# Side-chain swaps in a nanobody against DsrE

The target was the sulfur reduction protein DsrE from the Rhizobium/Agrobacterium group.

Target sequence: MNFGAWTYAPQAVAAEVATKKSHHVVLLIDSDEEKVMRHAIAYIVNLSRAYSEKDEPLSIEVVANGSGIKLFRADTSPFLKELTALRGAYADVTYSMCGSSHALAEQRENKSIPVMDGARLVPFGISRVVELQEQGWTLIQG

Starting nanobody, numbered sequentially along the chain: QVQLQESGGGLVQAGGSLRLSCAASGNLSSLNYVGWYRQAPGKEREFVAAIIKSGDTYYADSVKGRFTISRDNAKNTVYLQMNSLKPEDTAVYYCASDFLDYWGQGTQVTVSS

This is the structural model for those sequences.
């Protein structure tokens, strides 16, 4: 077999695949400051709108780490209704709480700490961020 | 880009009703999320209600059962019907779809006792 016997792929199909950009963003929240949490919500909305206007797919994972786990605590988060609405409004938004930070908070507060519906525990928030960046996700720190 | 403008605020007695309007300058049906927010003097801006593209609605606990958010795509308008108003509902009300750092002037609601 030699390189002189090329088979043409349809140019339009190859060009469409090559030019369609997919965007993957990990948003790291490691502060319990209310303005930081409001910025996380704003970033979800603004990024989703910007890429929807370009017809470019977007995936967002929000990783709450350290004191930032407040964002997804069902008992103390000031944004549960907004976070729930945003998951309903945007198809590919994922909420991840650091399990290590959650366990430490339960130990310090001597109680069970509920996680909001629609958020999940990951073993270590920072290692989840590393994993996503190694997959090519763009990091934005809140 | 779709721009949103609030109107319909005013002075109302406690127990009364008021309907706020959020008029879109473009195609409202293209928005995945429209939210109402409010800010009282000296307080942080707080979530009031939201409607998403599917028609699902969300409310802050303090207003649930008294306020109703709705959407009329033919009129390009989102409404907030506020019933059983309390002095604690006094605030500037804002609607937003994109959570930019800048919010418009809003519409003032004042509930007298």
């Amino acid at each position: 077999m030699n390189f002189g016997a090329w088979t043409y792929a349809p140019q339009a199909v190859a060009a469409e695949v090559a030019t369609k950009k997919s965007h993957h963003v990990v948003l790291l929240i490691d502060s319990d400051e209310e303005k930081v949490m409001r910025h996380a919500i704003a970033y979800i909305v603004n990024l989703s709108r910007a890429y929807s206007e370009k017809d470019e797919p977007l995936s967002i994972e929000v990783v709450a780490n350290g004191s930032g786990i407040k964002l997804f605590r069902a008992d103390t988060s000031p944004f549960l209704k907004e976070l729930t609405a945003l998951r309903g409004a945007y198809a590919d938004v994922t909420y991840s709480m650091c399990g290590s930070s959650h366990a430490l908070a339960e130990q310090r507060e001597n109680k069970s700490i509920p996680v909001m519906d629609g958020a999940r525990l990951v073993p270590f928030g920072i290692s989840r961020v590393v994993e996503l960046q190694e997959q090519g996700w763009t990091l934005i720190q809140g | 880009q779709v721009q949103l403008q609030e109107s319909g605020g005013g002075l109302v007695q406690a127990g009364g009703s008021l309907r706020l309007s959020c008029a879109a300058s473009g195609n409202l049906s293209s928005l995945n999320y429209v939210g109402w927010y409010r800010q009282a003097p000296g307080k942080e801006r707080e979530f009031v209600a939201a409607i998403i593209k599917s028609g699902d609605t969300y409310y802050a606990d303090s207003v649930k059962g008294r306020f109703t958010i709705s959407r009329d795509n033919a009129k390009n308008t989102v409404y907030l019907q506020m019933n059983s108003l309390k002095p604690e509902d006094t605030a500037v009300y804002y609607c937003a779809s994109d959570f930019l750092d800048y919010w418009g002037q809003g519409t003032q609601v004042t509930v007298s006792s």

All structures and binding effects below were computed, and would need confirmation by experiment.

## 1. Y58K/Y59M

Y58K/Y59M sharply lowered predicted affinity and left no reliable binding pose, so the starting design remained the parent sequence. In the binder's CDR2, Tyr58 had rested against target Thr84 and Ala85, while Tyr59 only grazed target Lys81. A flexible, charged lysine may suit those small helix residues less well than a flat ring, but the two swaps were not separated.

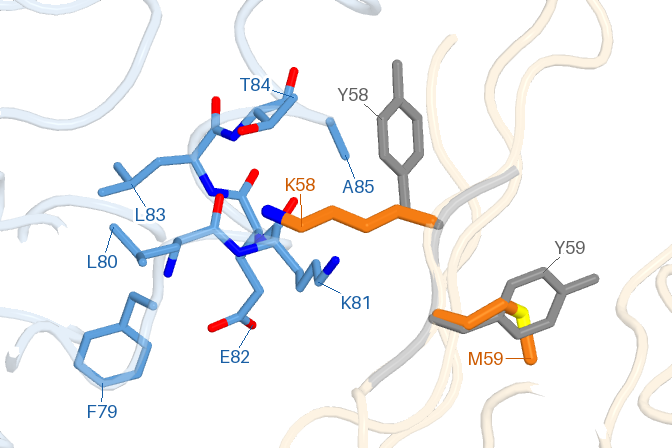
Y58K/Y59M overlaid on the parent pose near target Lys81, Thr84 and Ala85, with old side chains gray, new ones orange and target residues blue. The close-ups each come from a single predicted structure, whose polar contacts are dashed; some don't hold up in repeat predictions, and the text doesn't count them.

## 2. N32R/S97G

N32R/S97G was predicted to be beneficial and became the parent sequence. In CDR1, Arg32 kept the asparagine's contact with target Tyr90 and added a hydrogen bond to the backbone of target Ser48, plausibly through its longer reach. In CDR3, Gly97 gave up the serine's hydrogen bond to target Arg49 and only brushed target Val45.

Elsewhere, binder Asp98 lost its salt bridge to Arg49, binder Gln1 settled against that arginine, and binder Asp101 gained a hydrogen bond to target Asn46. The gain belonged to the pair, since neither swap was tested alone.

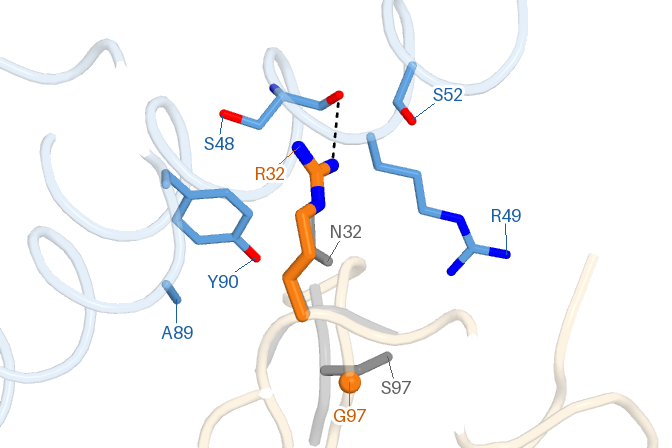
N32R/S97G beside target Ser48, Arg49 and Tyr90.

## 3. D98N/L100I

The D98N/L100I variant was predicted to bind far worse, had no dependable pose and was discarded. In CDR3, Asp98 had touched target Arg49 and hydrogen-bonded to target Tyr90. Leu100 had lain against target Ala42 and Val45, with its backbone bonded to Asn46. Removing a negative charge near arginine, or adding a branch close to the loop's backbone, could each have unsettled this arrangement.

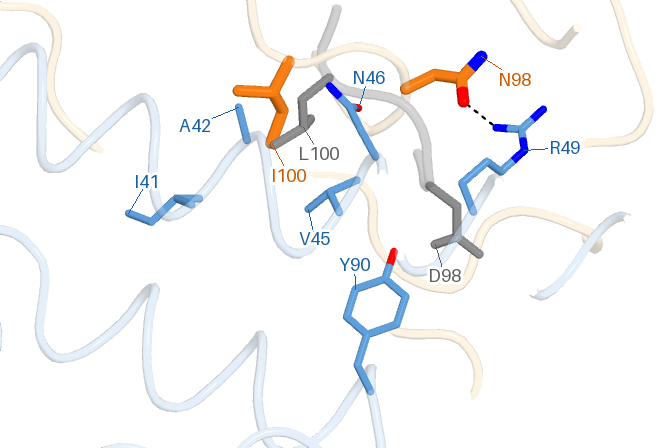
D98N/L100I with target Ala42, Val45, Asn46, Arg49 and Tyr90.

## 4. Y59V/L100G

Y59V/L100G cut predicted affinity steeply, and the parent sequence was kept. No credible complex emerged. Glycine removed the binder side chain that covered target Ala42 and Val45, and probably loosened CDR3. Tyr59 had made little contact, but its replacement could have affected the nanobody's own structure.

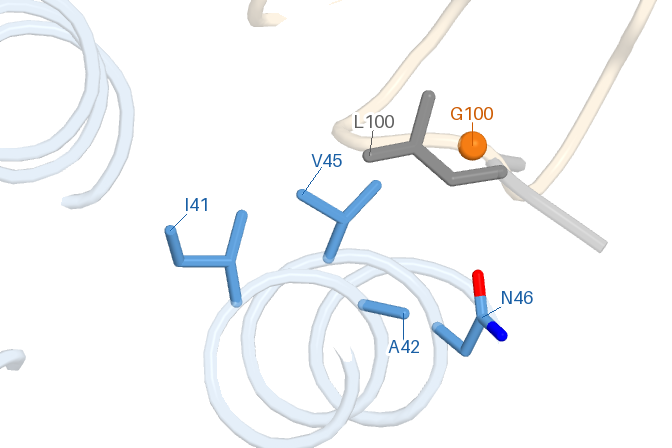
L100G overlaid on the parent pose near target Ala42, Val45 and Asn46.

## 5. R32Y

R32Y was judged severely detrimental to predicted binding and was dropped, having no well-defined pose. Binder Arg32 had both leaned on target Tyr90 and reached the backbone of target Ser48. A rigid ring probably could not follow the path of that long, flexible hydrogen-bond donor.

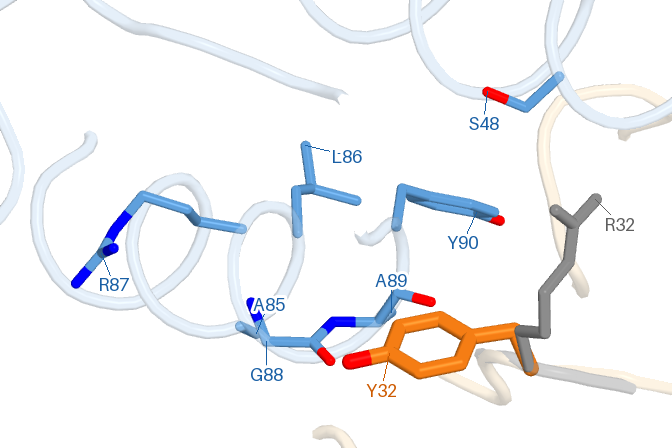
R32Y overlaid on the parent pose near target Ser48, Ala89 and Tyr90.

## 6. Y33F

The Y33F variant bound worse in the prediction and was not retained. In CDR1, phenylalanine met the same target residues as tyrosine had: Leu86, Ala89 and Tyr90. Binder Gln1 lost contact with target Arg49, but the local contacts did not explain why the hydroxyl mattered.

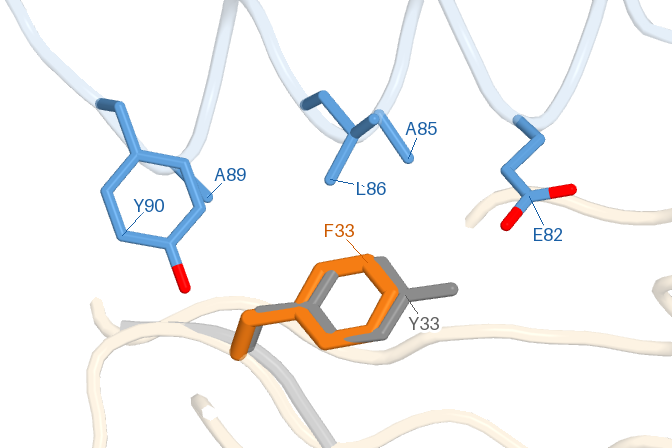
Y33F against target Leu86, Ala89 and Tyr90.

## 7. I52M

I52M greatly reduced predicted affinity, giving no trustworthy pose, and the parent sequence stood. Ile52 in CDR2 had sat against target Gly88 and Ala89. Such small residues let a side chain approach the helix closely, and compact isoleucine may have fitted there better than the longer, more mobile methionine.

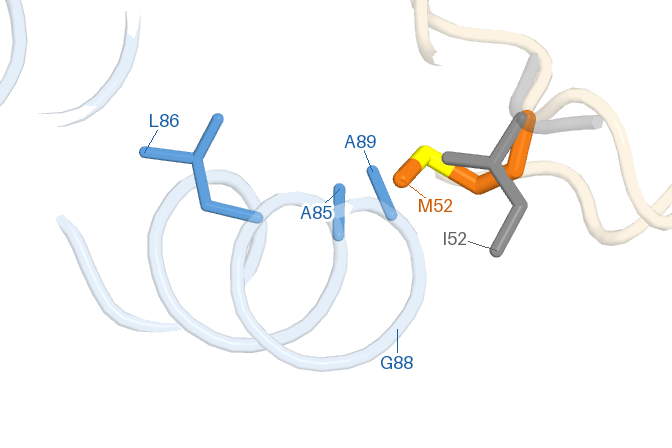
I52M overlaid on the parent pose near target Gly88 and Ala89.

## 8. Y33F/D98E

The computed verdict on Y33F/D98E was strongly detrimental, and the pair was discarded. Y33F alone had preserved a pose against target Leu86, Ala89 and Tyr90, whereas this variant had no convincing one. That implicated D98E, at least in combination. Glutamate kept the charge, but its extra length may have disrupted Asp98's fit against target Arg49 and Tyr90.

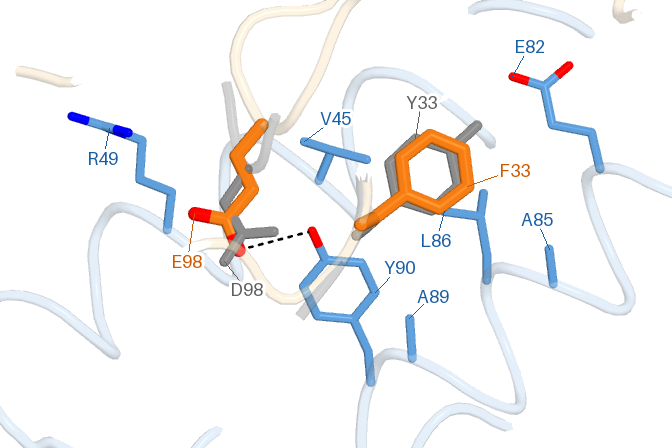
Y33F/D98E with target Arg49, Leu86, Ala89 and Tyr90.

## 9. Y33A

The Y33A interface was predicted to bind worse and was not carried forward. Alanine barely reached target Ala89 and left Leu86 and Tyr90. Binder Phe99 moved onto target Ala85 and Leu86, perhaps partly filling the gap. However, binder Gln1 and Asp98 lost contact with target Arg49, Asp98 lost its hydrogen bond to Tyr90, and binder Glu44 approached the like-charged target Glu34.

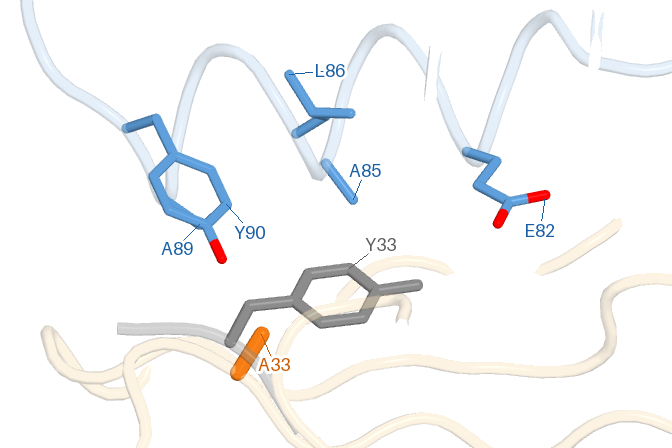
Y33A beside target Leu86, Ala89 and Tyr90.

## 10. F99V

F99V left predicted affinity about unchanged, and the parent sequence kept its phenylalanine. That CDR3 ring had lain against target Asn46 and Arg49, whereas valine only skimmed Val45 and Asn46. In this pose, the ring's contact with polar side chains apparently contributed little.

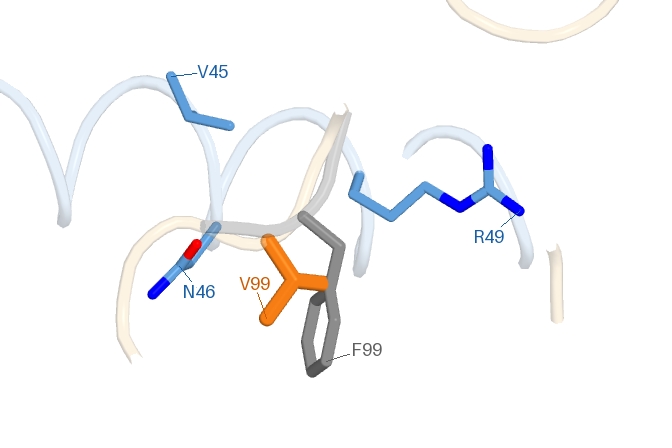
F99V near target Val45, Asn46 and Arg49.

## 11. D101L

D101L was computed to be beneficial and joined the parent sequence. In CDR3, it traded a hydrogen bond to target Asn46 for nonpolar contact with target Ala42 and Val45, a patch that probably favored leucine over a charged group.

The neighboring binder residues also took new partners. Phe99 now lay among hydrophobic target residues including Ile41, Val45 and Leu86, Leu100 met Arg38 and Phe79, and Asp98 again formed a salt bridge with Arg49. In CDR1, Arg32 bonded to the backbone of target Ala89, and Tyr33 shifted from Leu86 and Ala89 toward Ala85. This rearrangement may have contributed to the gain, which came despite binder Gln1 leaving target Arg49 and binder Glu44 nearing target Glu34.

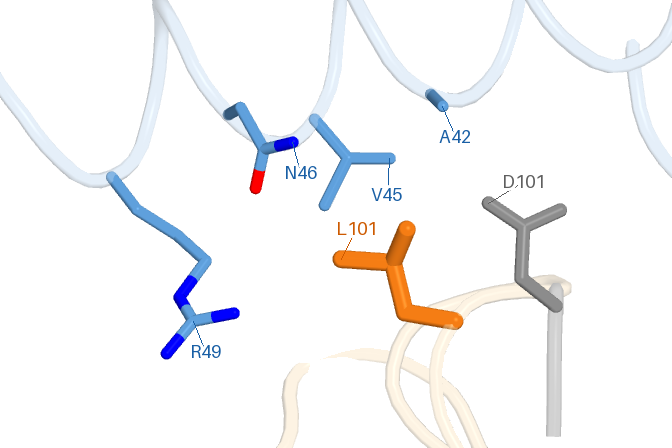
D101L near target Ala42, Val45 and Asn46, with the earlier binder overlaid on the new pose.

## 12. F99Y

The F99Y variant was expected to bind far worse and, with no reliable pose, was set aside. Binder Phe99 had been surrounded by target Ile41, Val45, Glu82, Ala85, Leu86, Ala89 and Tyr90. An added hydroxyl may have been crowded or poorly hydrogen-bonded in this mostly nonpolar pocket. The earlier tolerance of valine applied to a pose in which the ring lay elsewhere.

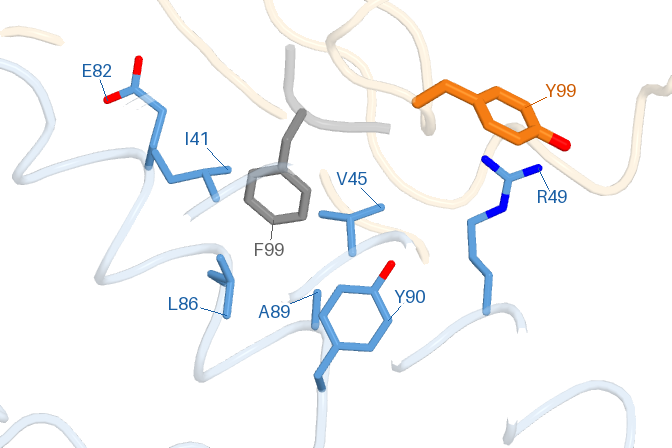
F99Y overlaid on the parent pose among target Ile41, Val45, Leu86 and Tyr90.

## 13. D98K

D98K caused a large fall in predicted affinity and was rejected, as no secure pose remained. Binder Asp98 had touched target Val45 and paired with target Arg49. Reversing its charge presumably replaced that attraction with repulsion.

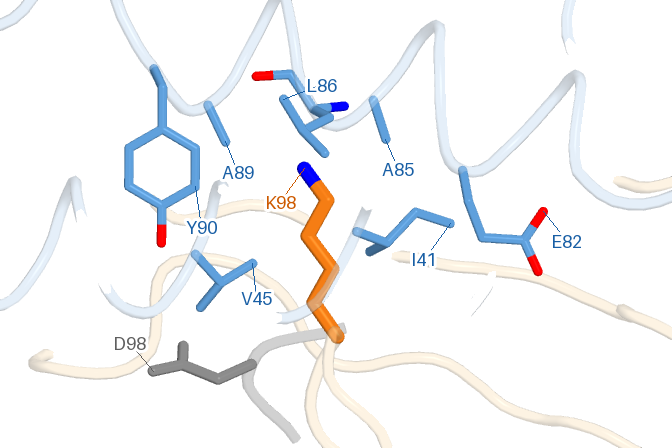
D98K overlaid on the parent pose near target Val45, Leu86 and Tyr90.

## 14. I52V/Y59T

I52V/Y59T was predicted to be highly detrimental, yielded no dependable complex and was dropped. Binder Ile52 had covered target Ala85, Gly88 and Ala89, which the shorter valine might not span. Binder Tyr59 had hydrogen-bonded to target Lys81 through its backbone, so any effect of threonine was probably indirect. Either swap could have been responsible.

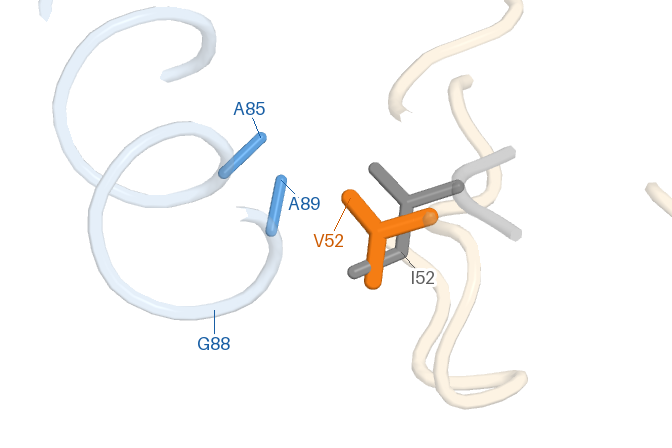
I52V beside target Ala85, Gly88 and Ala89.

## 15. Y58S

The Y58S variant bound far worse in the model, with no credible pose, and the parent sequence was retained. Serine kept a hydroxyl but lacked the ring that had covered target Thr84 and Ala85. This single swap suggested that the broad aromatic face mattered, consistent with the loss seen for Y58K/Y59M.

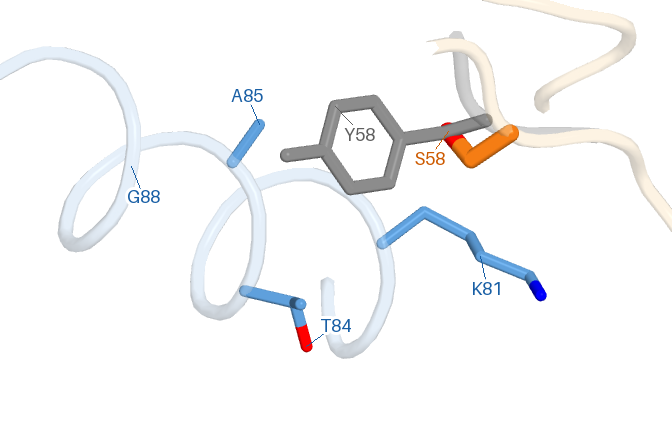
Y58S near target Lys81, Thr84 and Ala85.

## 16. F99K

F99K drastically lowered predicted affinity and was discarded without a well-defined pose. It removed the binder's ring from the pocket lined by target Ile41, Val45 and Leu86. Burying a positive charge there was probably costly, even with target Glu82 nearby.

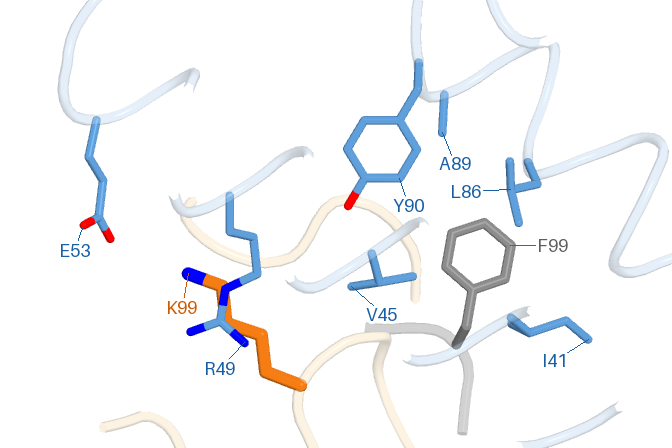
F99K overlaid on the parent pose among target Ile41, Val45, Arg49 and Leu86.

## 17. L100W

L100W was predicted to be strongly beneficial and became the parent sequence. Tryptophan kept the leucine's contacts with target Arg38 and Phe79 and extended to Ile41 and Glu82. Its broad indole plausibly filled more of the space between the target helices, and such rings pair well with arginine.

Binder Leu101 moved off target Ala42 and gained contact with Arg49. Binder Asp98 lost contact with target Val45, and Phe99 with target Ala89, apparently at little cost.

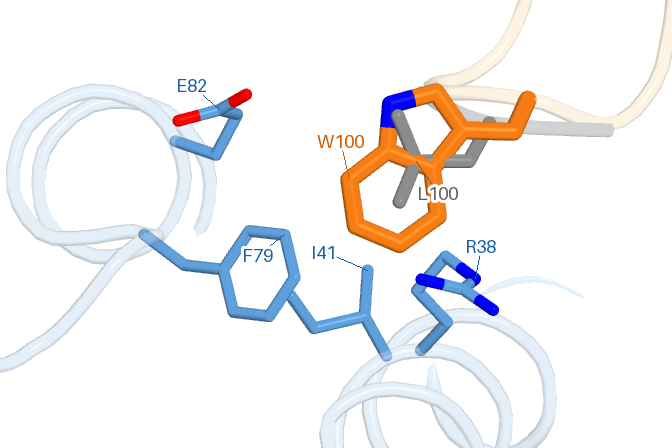
L100W among target Arg38, Ile41, Phe79 and Glu82.

## What the predictions favored against DsrE

The best design carried N32R/S97G/L100W/D101L. It had a confidently modelled interface and was predicted to bind far better than the starting nanobody.

Final sequence: QVQLQESGGGLVQAGGSLRLSCAASGNLSSLRYVGWYRQAPGKEREFVAAIIKSGDTYYADSVKGRFTISRDNAKNTVYLQMNSLKPEDTAVYYCAGDFWLYWGQGTQVTVSS

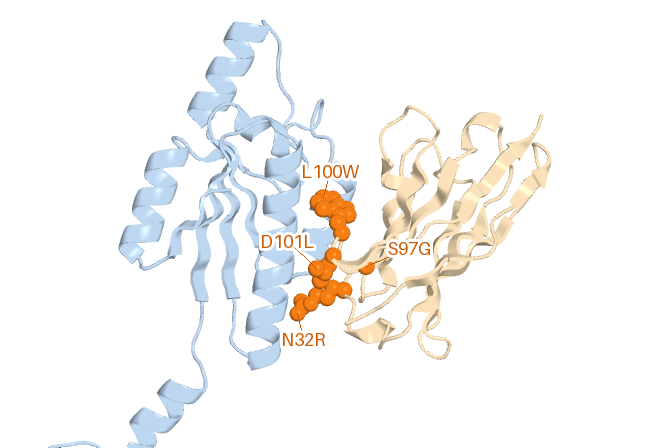
The final complex, with the target pale blue, the binder pale orange and side chains that differ from the start shown as orange spheres.

The predictions favored a hydrophobic CDR3 set against the target's helices: phenylalanine at 99 in the pocket around Ile41, Val45 and Leu86, a large aromatic at 100 between Arg38 and Phe79, and leucine over aspartate at 101. Around this core, they favored Arg32 reaching the target backbone, Tyr33 over phenylalanine or alanine, Ile52 against Gly88 and Ala89, and the Tyr58 ring across Thr84 and Ala85. Framework residues Tyr37, Phe47 and Asp61 engaged target Lys81 and Glu82, but were never varied.

The predictions disfavored a hydroxyl or positive charge in the Phe99 pocket, lysine at 98 near target Arg49, tyrosine at 32, methionine at 52 and loss of the ring at 58. Even conservative swaps were often poorly tolerated, so side-chain shape appeared to matter alongside chemical class.